# Changing an antibody Fv against a DUF5678 domain-containing protein

The starting design is an antibody Fv that sits across helices and strands of its target, a DUF5678 domain-containing protein. All structures and binding changes described here are computational predictions, not experimental observations.

Target: MGVMEPKEFWEDAKWGREHYAELQERYKDQWVAIVDKRVVSYGKNLKKVEEEAKKLTKKEHIYTTFVESGAAIY

Starting design: VH: QVQLVQSGAEVKKPGASVKVSCKAFGYTFTDYLIHWVRQAPGQGLEWVGWIYPLSGITNYAQKFQGRVTMTRDTSISTAYMELSRLRSDDTAVYYCARSRTVQFYFDIWGQGTMVTVSS VL: DIQMTQSPSSVSASVGDRVTIACRASESINSWLNWYQQRPGKAPQLLIYAANKLQSGVPSRFSGSGSGTDFTLTINSLQPEDFATYYCQQYQSSQLTFGGGTKLEIK

Structure prediction before any mutation:
């Protein structure tokens, strides 16, 4: 059990960035937790999303990000 | 109002350390990364590193590895950057700035902290 | 590290002009490039993110284009407040880097 390495964080961030359009279709205006190139938990509450991802994956540190619905077009 | 407010100017001698603070207002501190960016007088911008306040994980520019430590205190929504073994070419304005964890653009910047290292 | 080369290093222009500022990456950065404006004595401010997306509150006379290694910032119909230094910044690499800056001066 250890602190998430910067490389792991970066790889999860890169995956999220590369797949951001797909994330926006499914998870807009929500937090997502990304582990091993997949969304493992999502919701409106960051702490709950992180806790669920830790439970499901048994990882101590979880990459999370907020999925914006896009530019304020309206 | 969303803002980042930094500690005041510092004057240091070569070999000393400096610790700059950056307090977040108007948003949830643990939702965003805090980056540190410096600018020597008359020069361009140089990225120093980031900290993720939620977890405390850091990523430092290779140039600063071994001399910089970034920390945070989530109870007071404050990030810190400590730079050790100062030398005259560390004289710069040090900014903090925030980004999301997926898109690394700096939408809110602190006012900057001048750190002067006397030769 | 990915090196970002801005050109020109400075440019003189008049109010009303169209100005284009270039940023070149030493390797492909896809579209992961931001543009910032810095007025004298002030912190930088975000103009453009992800190569071509305009930040909220930024005037529409600013636009960005490009992908891969070659990027441009365009300012249509220059205003007095646009005389500043402009920086590009990539986030393709975990080692974030800025360009050297382009100073836009009044002619």
């Amino acid at each position: 059990m250890g602190v998430m390495e910067p490389k792991e964080f970066w790889e999860d961030a890169k995956w999220g960035r590369e797949h951001y359009a797909e994330l926006q279709e499914r998870y807009k205006d929500q937090w997502v937790a990304i582990v091993d190139k997949r969304v493992v938990s999502y919701g409106k509450n960051l702490k709950k999303v992180e806790e669920e991802a830790k439970k499901l994956t048994k990882k101590e540190h979880i990459y999370t990000t907020f999925v914006e619905s896009g530019a304020a077009i309206y | 109002q969303v803002q980042l407010v930094q500690s005041g100017a510092e004057v240091k001698k070569p070999g000393a350390s400096v610790k700059v603070s950056c307090k977040a207002f108007g948003y949830t501190f643990t939702d965003y990364l805090i980056h540190w960016v410096r600018q020597a007088p008359g020069q361009g911008l140089e990225w120093v590193g980031w900290i993720y306040p939620l977890s405390g994980i850091t990523n430092y520019a290779q140039k600063f590895q071994g001399r910089v430590t970034m920390t945070r205190d989530t109870s007071i929504s404050t990030a810190y950057m400590e730079l050790s073994r100062l030398r005259s070419d560390d004289t710069a304005v040090y900014y903090c700035a925030r980004s999301r964890t997926v898109q690394f653009y700096f939408d809110i910047w602190g006012q900057g902290t001048m750190v002067t290292v006397s030769s | 590290d990915i090196q970002m080369t801005q050109s020109p290093s400075s440019v003189s222009a008049s109010v009303g002009d169209r100005v284009t500022i270039a940023c070149r990456a030493s390797e492909s950065i896809n579209s992961w490039l931001n543009w910032y404006q810095q007025r004298p004595g002030k912190a930088p401010q975000l103009l453009i993110y992800a190569a071509n997306k305009l930040q909220s509150g930024v005037p529409s006379r600013f636009s960005g284009s490009g992908s891969g290694t070659d990027f441009t910032l365009t300012i249509n119909s220059l205003q007095p407040e646009d005389f500043a230094t402009y920086y590009c910044q990539q986030y393709q690499s975990s080692q974030l880097t800025f360009g050297g800056g382009t100073k836009l001066e009044i002619k």

Numbering is sequential along each chain, and binder residues are marked VH or VL.

CDR-H3 occupies the centre. VH T101 hydrogen-bonds to target Y63, T64 and T65, VH V102 rests against target G16, R17 and Y20, and VH R100 forms a salt bridge with target E68. VH W50, Y52 and I57 gather around target F9, while VH F104 and VL S94 meet target W10. VL W32 and Y91 lie against target R17.

## VH Y52F

VH Y52F is predicted to be tolerated, with binding essentially unchanged. This CDR-H2 ring stays against target F9 but loses its hydroxyl and the hydrogen bond to target T64, suggesting that the bond adds little. The starting design remains the running best.

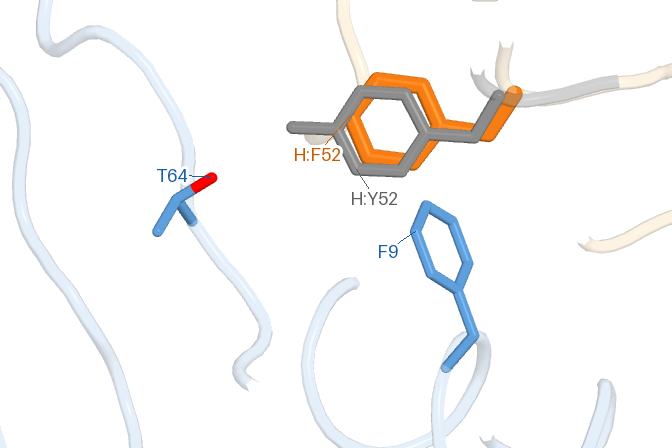
VH Y52F beside target F9 and T64, with the old side chain in gray, the new one in orange and target residues in blue. Here and below, any dashes link polar atoms that lie close in one sampled model; the description keeps to bonds found in a majority of the models.

## VH T30V, VL Y91P and VL Q92E

Together, VH T30V, VL Y91P and VL Q92E are predicted to diminish binding. VH position 30 only grazes target L46 either way. In CDR-L3, VL E92 gains a salt bridge to target K14, and both new residues make backbone hydrogen bonds with target R17. However, that arginine loses its packing against VL Y91 and VH Q103 and its bond to VH V102, which may outweigh the gains.

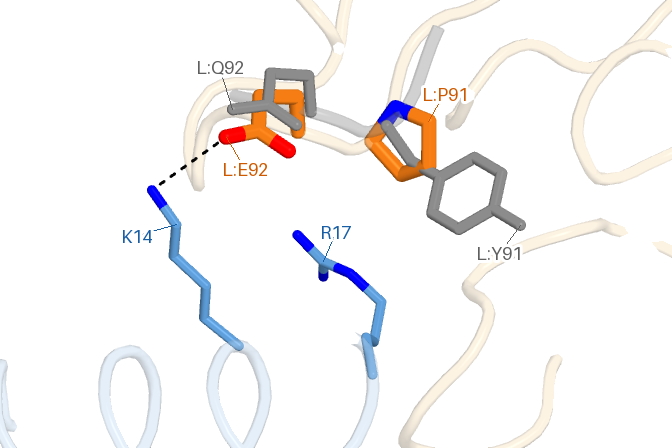
VL Q92E and Y91P with target K14 and R17.

## VH D31Y and VL L96R

The pairing of VH D31Y and VL L96R is predicted to be damaging. VH Y31 in CDR-H1 reaches target L46 as well as W31, and VL R96 settles against target W10. Meanwhile, VH T101 leaves target F9 and VH V102 loses its bond to target R17, so the extra bulk may unsettle CDR-H3.

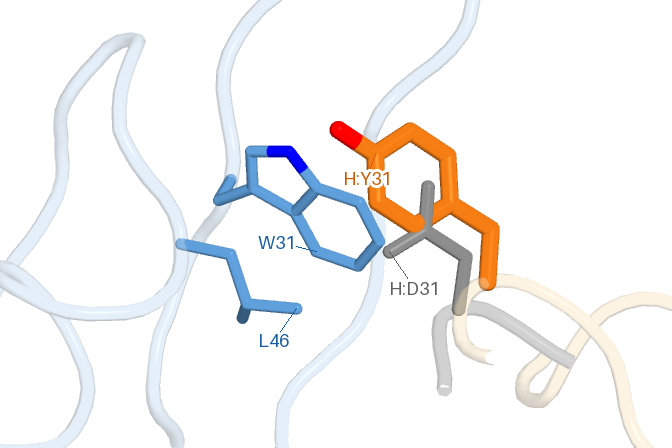
VH D31Y with target W31 and L46.

## VL S93Y

VL S93Y is predicted to be neutral and is not kept. Serine and tyrosine alike only brush target W10, so the larger ring appears to find no useful surface from this CDR-L3 position.

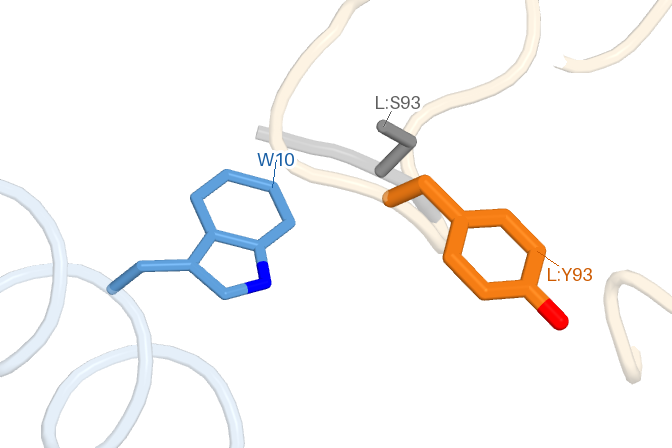
VL S93Y near target W10.

## VH R100A and VL S94I

Combining VH R100A with VL S94I is predicted to diminish binding. Alanine gives up both the salt bridge to target E68 and the packing against target F66. VL I94 keeps target W10 and adds P6. The lost arginine contacts are a plausible cost, though neither change is tested alone.

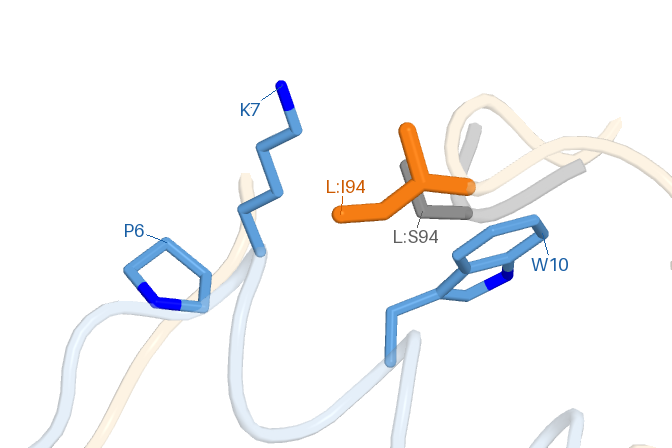
VL S94I with target P6, K7 and W10.

## VH I57Y and VL S94I

The variant carrying VH I57Y and VL S94I is predicted to be damaging. The tyrosine packs and hydrogen-bonds with target H61, abandoning the patch of target M4, E5, P6 and F9 that isoleucine covers. This may be a poor exchange, although VL I94, still against target W10, could share the blame.

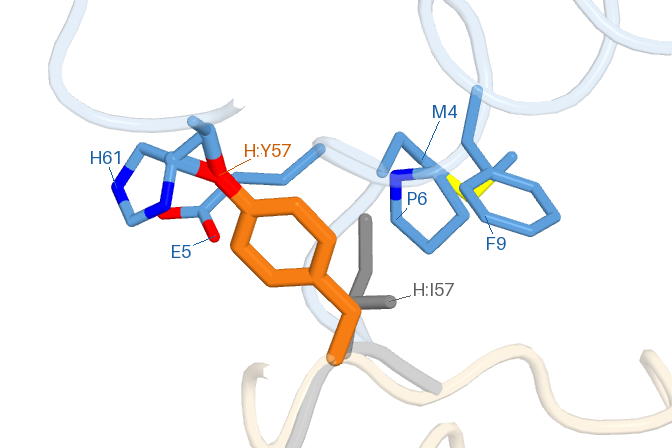
VH I57Y with target M4, E5, P6, F9 and H61.

## VH D31N and VL W32Y

VH D31N and VL W32Y are predicted to be tolerated, leaving the running best as it is. Their respective contacts with target W31 and R17 persist. Apparently the first site needs no negative charge, and the second accepts a smaller aromatic ring.

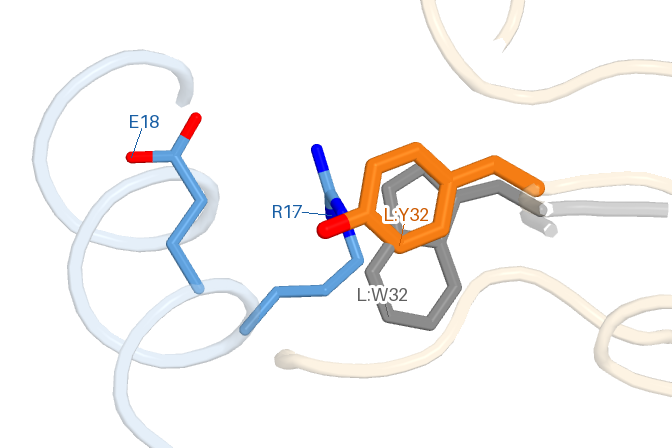
VL W32Y with target R17 and E18.

## VH I57L and VL W32F

VH I57L with VL W32F is predicted to boost binding, and this variant becomes the running best. Leucine keeps the nonpolar target P6 and F9 while releasing M4 and E5. In CDR-L1, phenylalanine covers target E18 as well as R17. Elsewhere, target E68 gains packing from VH R100 and a hydrogen bond from VH Y105, while the bond between VH Y52 and target T64 disappears. A better overall fit is plausible, but neither change can take sole credit.

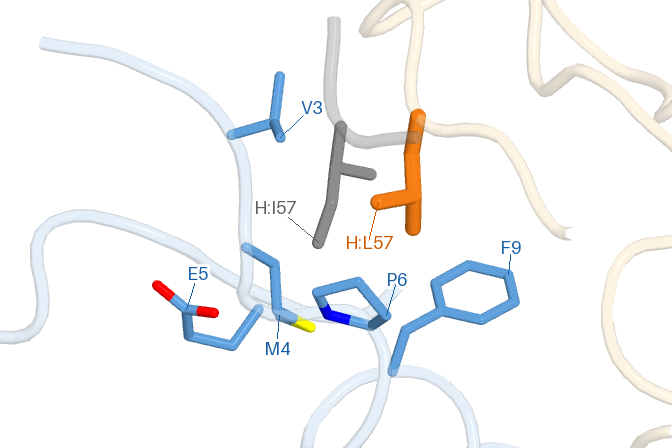
VH I57L with target V3, M4, E5, P6 and F9.

## VL F32Y and VL S94D

On the new running best, VL F32Y and VL S94D are predicted to be damaging. Tyrosine retains target R17 but loses E18, and the recently gained contacts with target E68 vanish. VL D94 puts a charge against target W10, where shedding water may be costly.

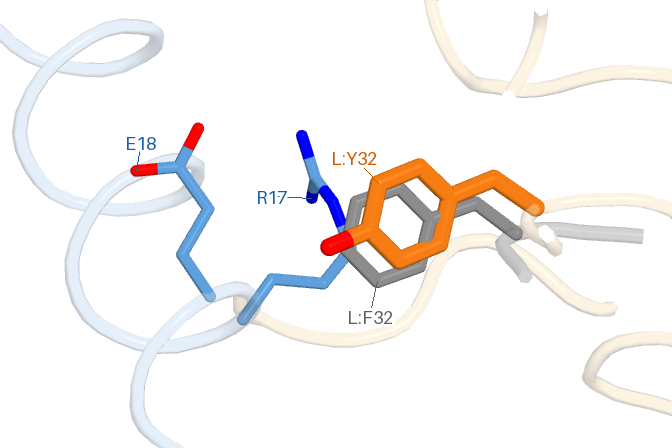
VL F32Y with target R17 and E18.

## VH L57I, VH R100V and VH T101W

VH L57I, R100V and T101W are predicted to diminish binding sharply. The complex cannot be modelled reliably, so the new contacts are unknown. Tryptophan may be too large for the threonine's site beside target Y63 to T65, and valine cannot form a salt bridge with target E68.

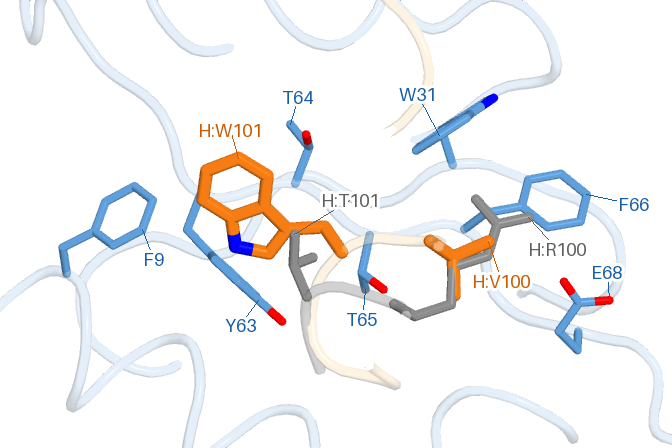
VH T101W and R100V with target F9, W31, Y63 to F66, and E68.

## VH L57Y, VH V102L and VH Q103Y

As a set, VH L57Y, V102L and Q103Y are predicted to be severely damaging. VH Y57 keeps target P6 and F9 and bonds to the backbone of target E5, while VH Y103 stays against target Y20. VH L102 loses target T65, and contacts with target E18 and E68 thin out. The larger side chains may disturb how the loops sit.

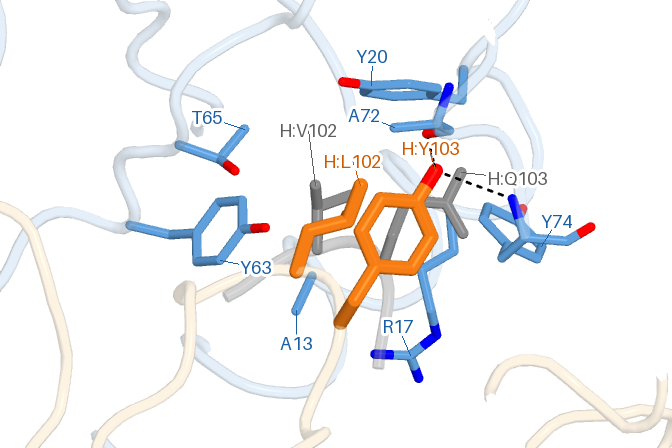
VH V102L and Q103Y with target residues including R17, Y20 and T65.

## VH F104Y and VL F32E

VH F104Y plus VL F32E is predicted to diminish binding greatly. Glutamate forms a salt bridge with target R17, replacing the ring's packing against target R17 and E18. With its added hydroxyl, VH Y104 only skims target W10. The new charge pair seems unable to repay the lost aromatic packing.

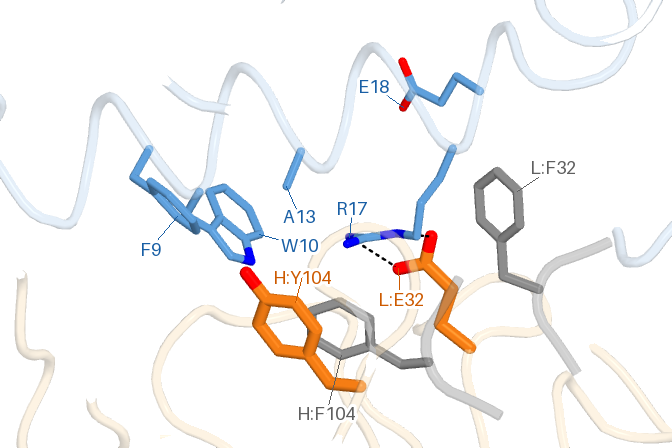
VH F104Y and VL F32E with target F9, W10, A13, R17 and E18.

## VH T101N

VH T101N is predicted to be advantageous and joins the running best. Asparagine preserves the threonine's bonds to target Y63, T64 and T65 and adds a further hydrogen bond to Y63, although VH Y105 lets go of target E68. The gain belongs to this change alone, probably because the amide, both donor and acceptor, suits this polar site.

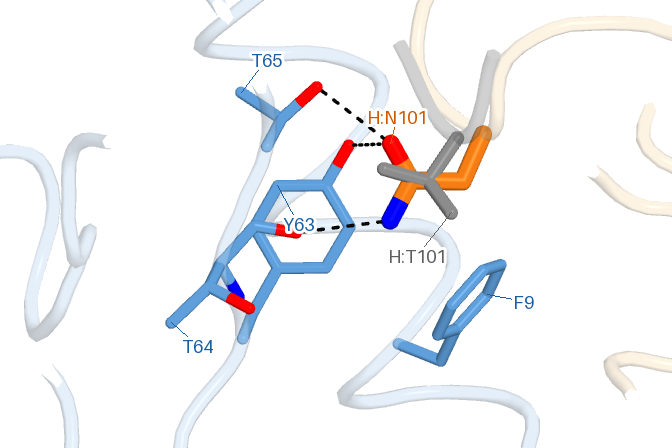
VH T101N with target F9, Y63, T64 and T65.

## VH Q103D, VL F32N and VL S93R

The combination of VH Q103D, VL F32N and VL S93R is predicted to be highly damaging. No trustworthy arrangement of the complex emerges. In the running best, VH Q103 lies against target R17 and I73 and VL F32 against target R17 and E18, so shorter polar residues may leave that surface uncovered. VL S93 has little contact to lose.

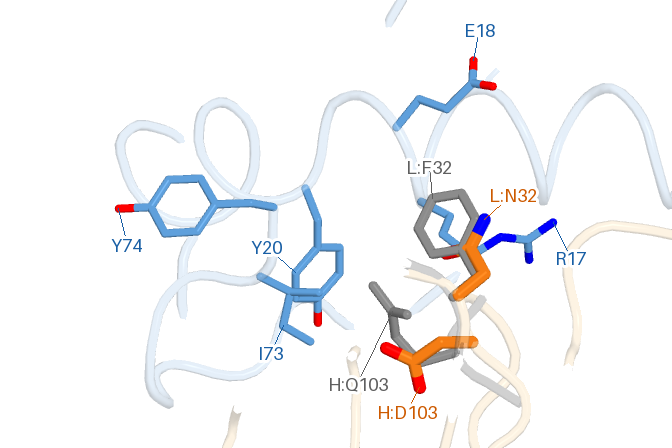
VH Q103D and VL F32N, laid onto the earlier design's pose, with target R17, E18, Y20, I73 and Y74.

## VH Y32R and VL F32N

VH Y32R and VL F32N are predicted to diminish binding steeply. VH position 32 remains at the fringe of target E68, whereas VL N32 scarcely reaches target R17 and loses E18. The Fv shifts, and CDR-H3 gives up contacts with target G16, Y63 and F66. The VL ring may help hold the binder in place.

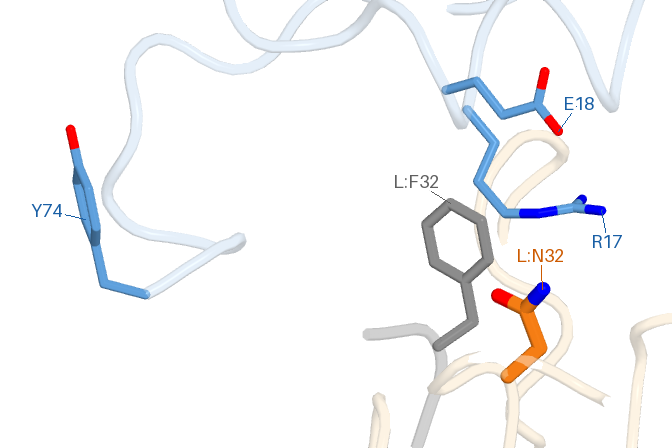
VL F32N with target R17, E18 and Y74.

## VH N101T and VH Q103Y

VH N101T alongside VH Q103Y is predicted to be strongly damaging. Threonine forfeits the extra bond to target Y63 and the contact with target F9. Tyrosine keeps target I73 but leaves R17. The reversal probably explains part of the loss, and the bulkier VH Y103 may add to it.

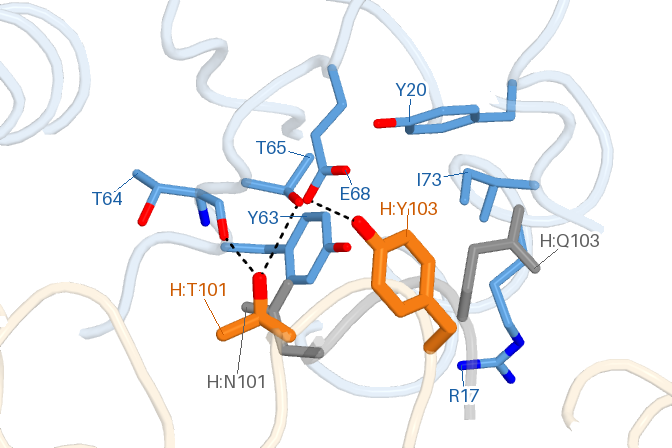
VH N101T and Q103Y with target residues including R17, Y63, T65 and I73.

## VH D31N, VH L54Y and VH R100T

VH D31N, L54Y and R100T are predicted to boost binding, and all are carried forward. VH L54 has no lasting contact in the running best, whereas tyrosine lies along target L46, K47 and E50 and hydrogen-bonds to K47 and E50. VH N31 stays against target W31. VH T100 surrenders target F66 and the E68 salt bridge, so these are dispensable in this setting. The tyrosine is the likeliest source of the gain, though it is not isolated.

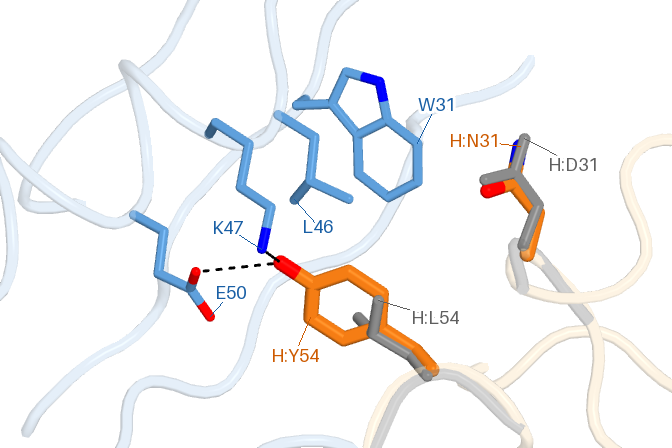
VH L54Y and D31N with target W31, L46, K47 and E50.

## The overall best design

The best design carries VH D31N, L54Y, I57L, R100T and T101N with VL W32F. It is predicted to bind far better than the start, with a confidently modelled interface.

Final design: VH: QVQLVQSGAEVKKPGASVKVSCKAFGYTFTNYLIHWVRQAPGQGLEWVGWIYPYSGLTNYAQKFQGRVTMTRDTSISTAYMELSRLRSDDTAVYYCARSTNVQFYFDIWGQGTMVTVSS VL: DIQMTQSPSSVSASVGDRVTIACRASESINSFLNWYQQRPGKAPQLLIYAANKLQSGVPSRFSGSGSGTDFTLTINSLQPEDFATYYCQQYQSSQLTFGGGTKLEIK

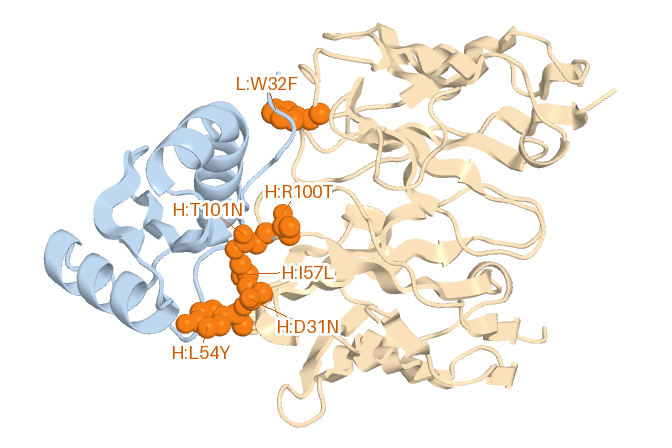
The final complex, with the target in pale blue, the binder in pale orange and side chains that differ from the start as orange spheres.

## What this target wants from a binder

The predictions favor a compact hydrogen-bonding residue at VH 101, with asparagine preferred over threonine against target Y63 to T65. They also favor an aromatic ring at VL 32, especially phenylalanine, over target R17 and E18, tyrosine at VH 54 for target K47 and E50, and an aliphatic residue at VH 57 for target P6 and F9. Supporting these, VH W50 and Y52 cover target F9, VH F104 meets target W10, and VH V102 and VL Y91 hold target R17.

The predictions disfavor variants with short polar residues at VL 32, tryptophan at VH 101, tyrosine at VH 57, 103 or 104, or isoleucine or aspartate at VL 94, though each warning rests on combined changes. More broadly, they favor keeping aromatic packing over trading it for a salt bridge.